# Reading the interface between a minibinder and a DUF3630 protein

The target is a DUF3630 family protein from Ferrimonas, or possibly one domain of it: MEPTVNALLLKLGRPQYSADRGQLLWPCPLTQEQAAEVAPQLMARLECQLGALEQGADRLFWPARFEDTVLGLQFEALCDSLWLEASDGALDGAETLAFLAAQVGAEHV

The starting design is a 70-residue minibinder: PSEEEYVEAYEKLLELAVDYLDEKYDKGEIDMEEYNKMSLKVIDKLEEMYENGASVEEMKKFVEEWKKGN

The site runs from the target's N-terminal Met1, Pro3 and Thr4, along a helix bearing Ala7, Leu10 and Lys11, into a loop containing Leu12, Gly13 and Arg14. Target Gln16, Pro29 and Glu107 also take part, and the binder meets this surface with its first two helices.

All structures and binding outcomes here are computed predictions, and none comes from an experiment. Each mutant is compared with the parent, the best binder so far, and its mutations are kept only if it replaces that parent.

## Ser39Lys + Ile43Val

On helix 2, Ser39 has no lasting contact with the target, while Ile43 rests against target Leu10 and Lys11. What happens when the first grows and the second shrinks?

Predicted affinity rises, and this mutant becomes the parent. Lys39 lies against target Leu10 and hydrogen-bonds to the backbone of Leu10 and Leu12, while Val43 still touches target Lys11. Lysine's reach plausibly helps, though the two mutations cannot be credited separately.

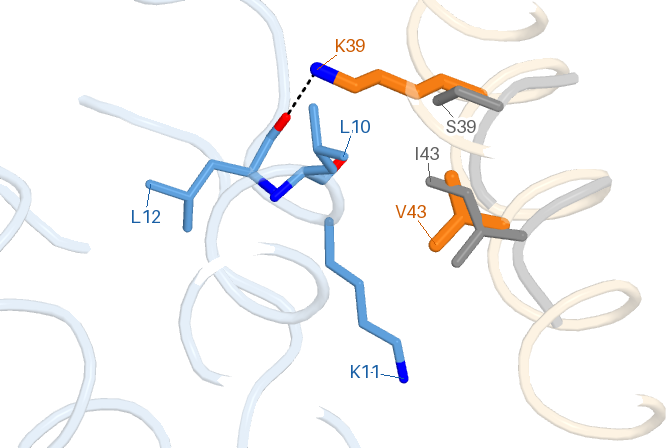
Ser39Lys + Ile43Val beside target Leu10, Lys11 and Leu12, with old side chains in gray, new ones in orange and target residues in blue. Dashes in these pictures mark polar contacts in a single prediction; the discussion ignores those that don't recur across predictions.

## Glu47Gln

Glu47, on helix 2, touches target Pro3 and forms a salt bridge with target Lys11. Does a neutral amide change anything?

Predicted binding is about the same, so the parent stays. Gln47 keeps the Pro3 contact without the salt bridge, suggesting that this charge pair adds little.

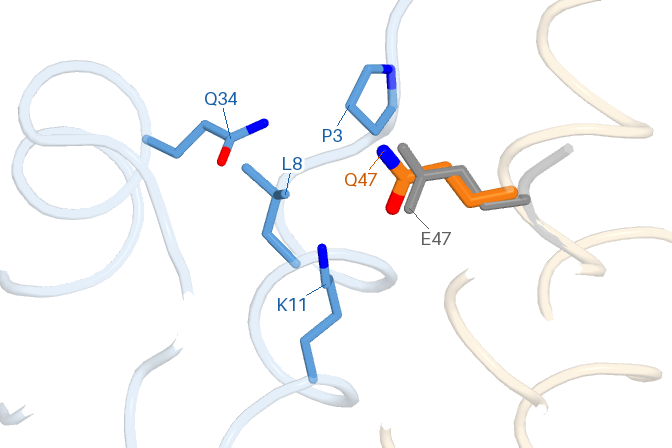
Glu47Gln with target Pro3 and Lys11.

## Tyr25Gln

Tyr25, on helix 1, lies against target Arg14 and hydrogen-bonds to target Glu107. How does glutamine compare?

The mutant is predicted to bind far worse. Gln25 hydrogen-bonds to both partners and still touches Arg14, but binder Asp22 loses its salt bridge to that arginine, and Lys39 stops packing against target Leu10. In this parent, the ring may help hold Arg14 in position.

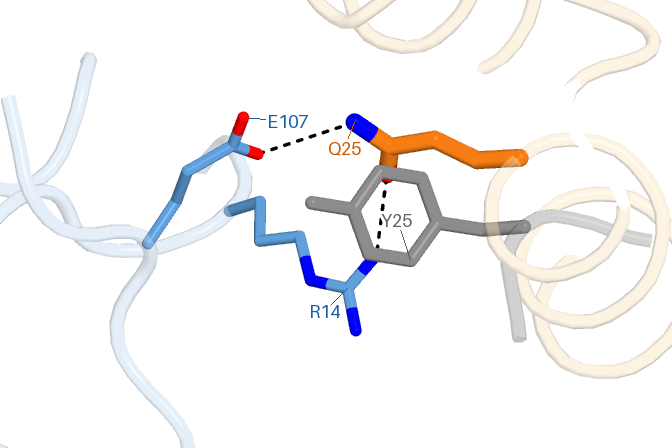
Tyr25Gln with target Arg14 and Glu107.

## Val7Thr + Lys39Arg

Val7, on helix 1, only grazes target Thr4, while Lys39 engages target Leu10 and Leu12. What do two conservative mutations do?

The modelled interaction gets much weaker. Thr7 remains marginal, and Arg39 keeps the backbone hydrogen bonds but not the packing against Leu10. Binder Leu40 and Glu47 also part from target Pro29 and Pro3, respectively. Arginine's broad tip may fit poorly, although threonine could share the blame.

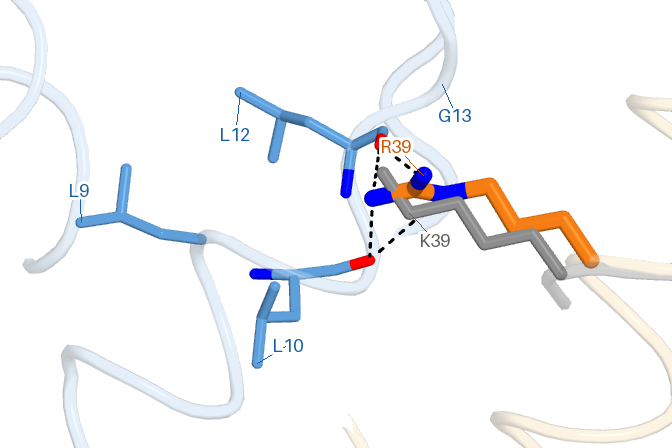
Lys39Arg with target Leu10, Leu12 and Gly13.

## Glu51Met

Glu51, on helix 2, brushes target Met1 and Pro3. What if it becomes nonpolar?

The mutant is predicted to bind better and takes over as parent. Met51 settles against Pro3, probably because a flexible, uncharged side chain suits proline's hydrocarbon ring better than a carboxylate does.

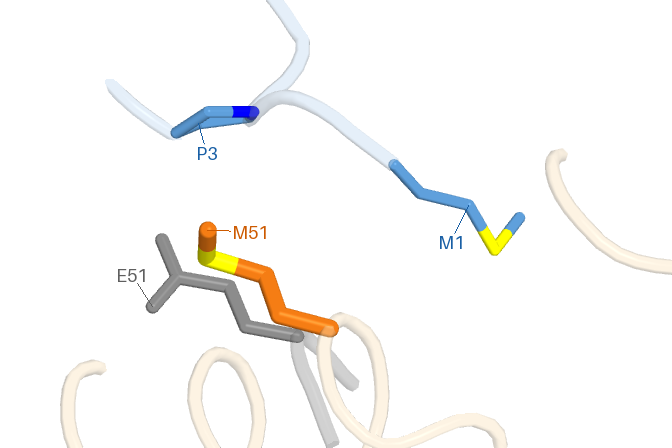
Glu51Met with target Met1 and Pro3.

## Glu47Lys

Glu47 still touches target Pro3 and pairs with target Lys11. What follows from reversing its charge?

Predicted affinity falls sharply. Lys47 puts a positive charge near Lys11, and binder Lys39 no longer packs against target Leu10. Since neutral glutamine is tolerated, repulsion is a likelier cause than the missing salt bridge.

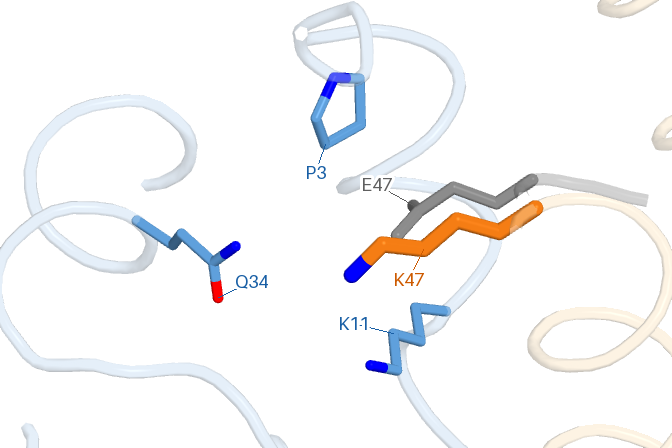
Glu47Lys with target Pro3, Lys11 and Gln34.

## Leu40Glu + Glu47Tyr

Leu40, on helix 2, leans on target Lys11 and Pro29, and Glu47 meets target Pro3 and Lys11. Suppose the acid moves to position 40 and a ring takes its place: which way does the prediction go?

The pair is predicted to weaken binding greatly. Glu40 retains only Pro29 and Tyr47 only Pro3, so both leave Lys11. Binder Met51 also loses its packing with Pro3, as does Lys39 with target Leu10. A charge on a nonpolar patch, crowding by the ring, or both could be responsible.

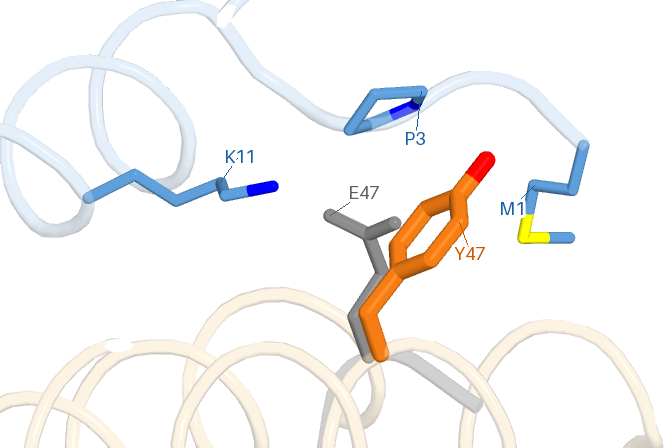
Glu47Tyr with target Met1, Pro3 and Lys11.

## Tyr35Thr + Tyr50Leu

On helix 2, Tyr35 rests on target Arg14 and Tyr50 on target Met1. How do smaller side chains fare?

The mutant is predicted to bind worse. Both new residues keep their partners, but binder Lys39 loses its packing with target Leu10 and its hydrogen bond to Leu12. Binder Tyr10 leaves target Ala7, while Val7 gains target Met1. The helices may seat differently, and either mutation could be the cause.

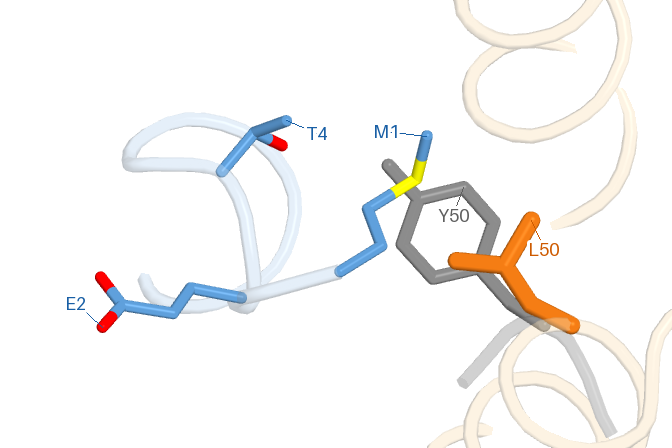
Tyr50Leu with target Met1, Glu2 and Thr4.

## Tyr35Trp

And if Tyr35, lying against target Arg14, gets a larger ring instead?

Predicted affinity holds about level, and the parent is retained. Trp35 covers target Gly13 as well as Arg14. Binder Tyr50 gains target Thr4, and Tyr10 loses target Ala7. There seems to be room for the extra bulk but no net reward.

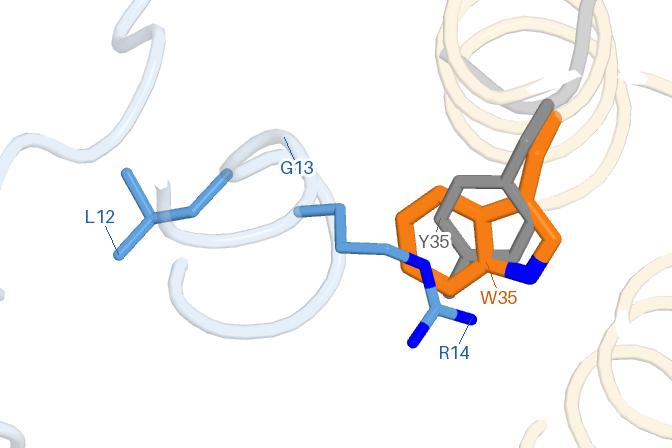
Tyr35Trp with target Leu12, Gly13 and Arg14.

## Met32Asn

Met32, on helix 2, stretches across target Arg14, Gln16 and Glu107. With such polar neighbours, what does a short polar side chain do?

The modelled interaction gets far weaker. Asn32 reaches only Glu107. Long polar residues have hydrocarbon stems, and methionine probably packs across these in a way asparagine cannot.

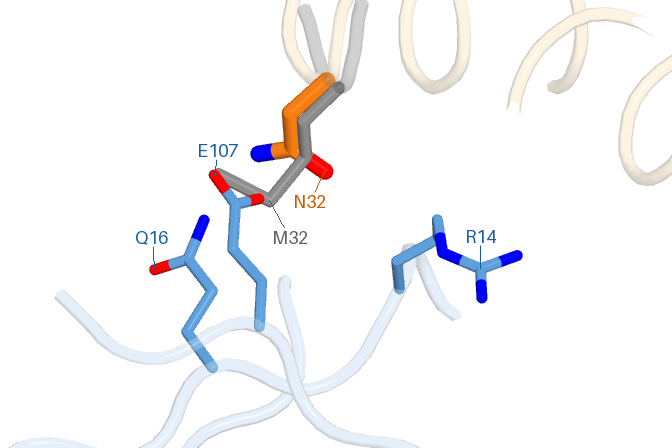
Met32Asn with target Arg14, Gln16 and Glu107.

## Asp26Leu

Asp26, on helix 1, forms a salt bridge with target Arg14. What is the effect of leucine here?

The mutation is predicted to strengthen binding and is carried forward. Leu26 makes no persistent contact with the target, so its own contacts do not explain the gain. The effect may be indirect: neighbouring Tyr25 now packs against target Glu107, although binder Tyr10 leaves target Ala7. Leucine also favors helices more than aspartate does.

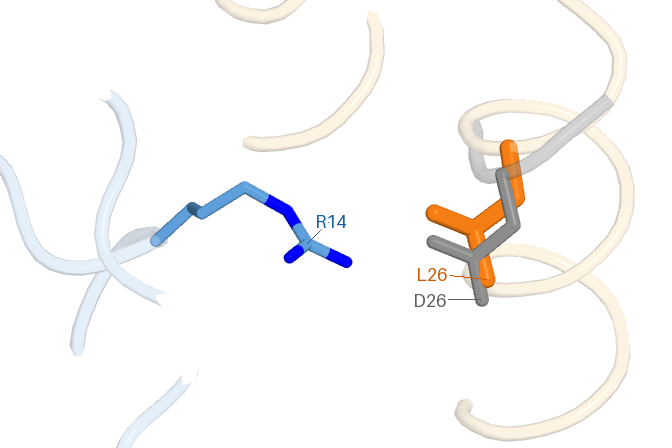
Asp26Leu with target Arg14.

## Tyr25Gln alongside Leu26

Tyr25 now touches target Arg14 and Glu107 and hydrogen-bonds to the latter. What does glutamine do in this parent?

Predicted binding is essentially unchanged, and tyrosine stays. Gln25 gives up the packing but hydrogen-bonds to both partners, and this time binder Asp22 suffers no loss of its salt bridge. The parent has acquired Met51 and Leu26 since the earlier comparison, and the adjacent Leu26 is the likelier reason for the new tolerance.

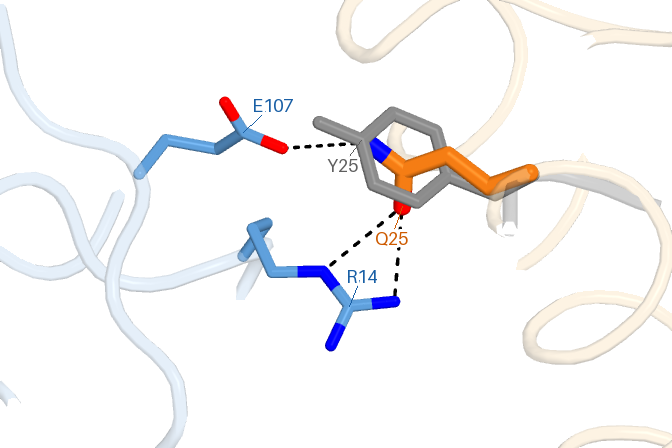
Tyr25Gln beside target Arg14 and Glu107.

## Asn36Ser + Tyr50Met

Asn36, on helix 2, touches target Gly13 and hydrogen-bonds to the backbone of target Arg14, while Tyr50 meets target Met1. What comes of changing both?

Predicted affinity falls steeply. Met50 keeps its partner, but Ser36 has no stable contact. The binder shifts, with its Tyr6 leaving target Met1 and its Met32 leaving target Gln16 and Glu107. Losing a backbone anchor could explain this, though neither mutation is tested alone.

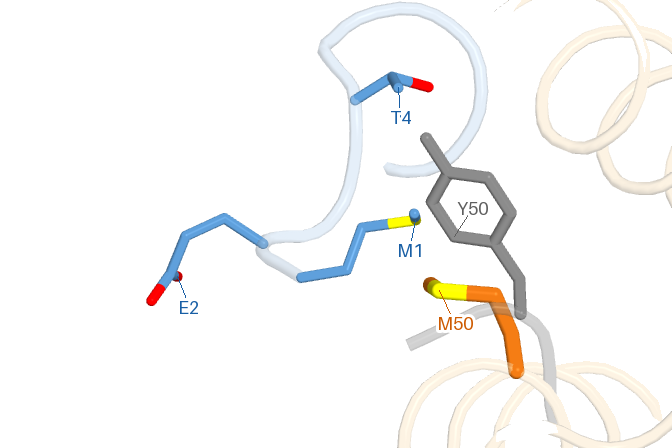
Tyr50Met with target Met1, Glu2 and Thr4.

## Leu14Glu

Binder Leu14, on helix 1, sits against target Ala7 and Leu10. How does an acid fare there?

The mutant is predicted to bind far worse, and the binder can no longer be placed reliably on the target. There are no new contacts to interpret, but burying a charge against nonpolar side chains is probably costly.

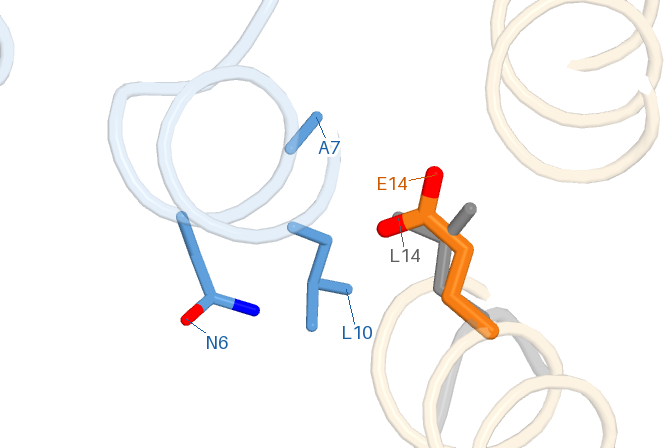
Leu14Glu with target Asn6, Ala7 and Leu10.

## Val43Met

In the current parent, Val43 touches target Leu10 and Lys11. What does a longer nonpolar side chain bring?

The modelled interaction weakens greatly. Met43 keeps both partners, and binder Lys39 even gains contacts with them. However, binder Asn36 loses target Gly13 and the Arg14 backbone, and Met32 loses target Gln16. The added length may lever that end of helix 2 away.

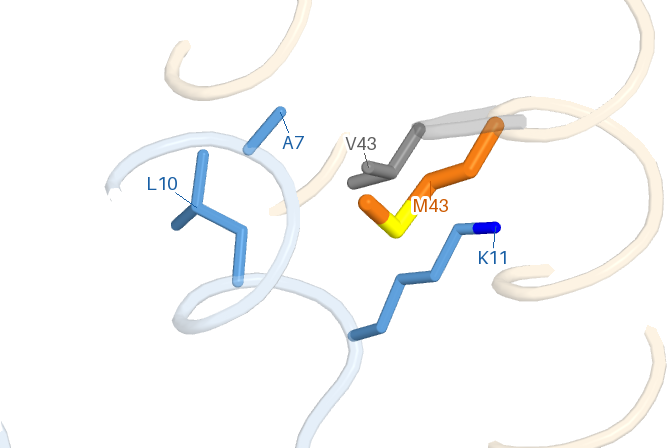
Val43Met with target Ala7, Leu10 and Lys11.

## Met32Arg + Met51Tyr

Met32 spans target Arg14, Gln16 and Glu107, and Met51 rests on target Pro3. What if both become hydrogen-bond donors?

Predicted affinity falls a long way. Arg32 forms a salt bridge with Glu107 and a hydrogen bond to Gln16, but leaves Arg14. Tyr51 covers target Met1 through Pro3 and hydrogen-bonds to the Met1 backbone. Meanwhile, binder Tyr25 and Val43 lose packing with target Glu107 and Leu10, respectively. The new polar bonds may not repay the lost packing and the cost of shedding water, and either mutation could be at fault.

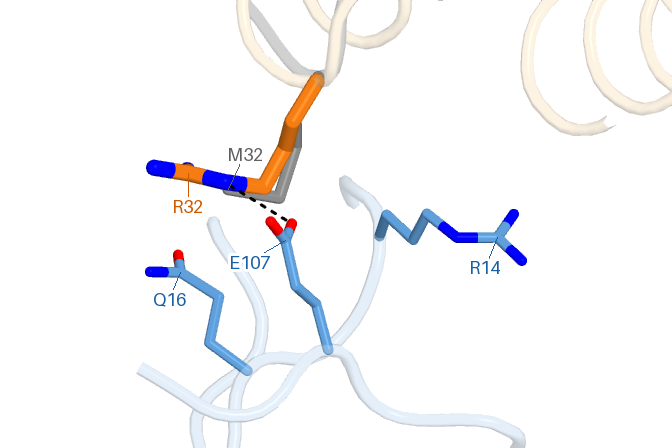
Met32Arg with target Arg14, Gln16 and Glu107.

## What the target asks of a binder

The best design carries Asp26Leu + Ser39Lys + Ile43Val + Glu51Met: PSEEEYVEAYEKLLELAVDYLDEKYLKGEIDMEEYNKMKLKVVDKLEEMYMNGASVEEMKKFVEEWKKGN

It is predicted to bind far better than the starting design, and its interface is modelled with confidence.

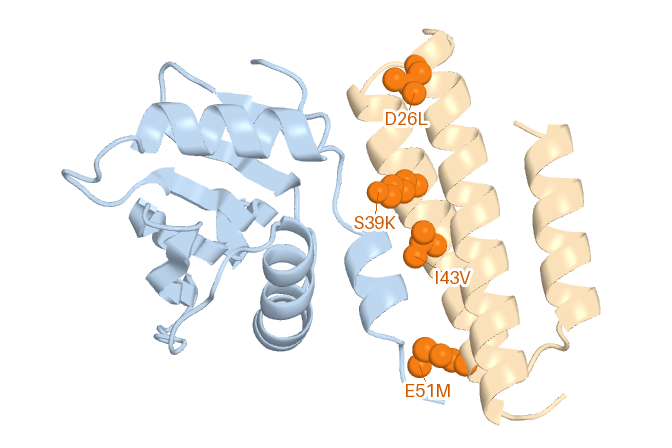
The final complex, with the target in pale blue, the binder in pale orange and side chains that differ from the start as orange spheres.

The predictions favor a nonpolar centre, with binder Leu14, Val18 and a compact Val43 against the target helix, and Leu40 reaching target Pro29. Beside it, binder Lys39 and Asn36 hydrogen-bond to the backbone of the target loop. Around target Arg14, the favored arrangement has the binder's Asp22, a long uncharged Met32 and an aromatic ring at 35. Tyrosine is the safer choice at 25, and leucine is preferred to aspartate at 26. At the target's N-terminus, binder Tyr6 and Tyr50 meet Met1, and a nonpolar Met51 suits Pro3.

The predictions disfavor an acid at binder position 14, a positive charge at 47, a short polar residue at 32 and a long side chain at 43. Salt bridges from 26 and 47 appear dispensable, so the safer course is to preserve close packing and backbone hydrogen bonds before adding charge pairs.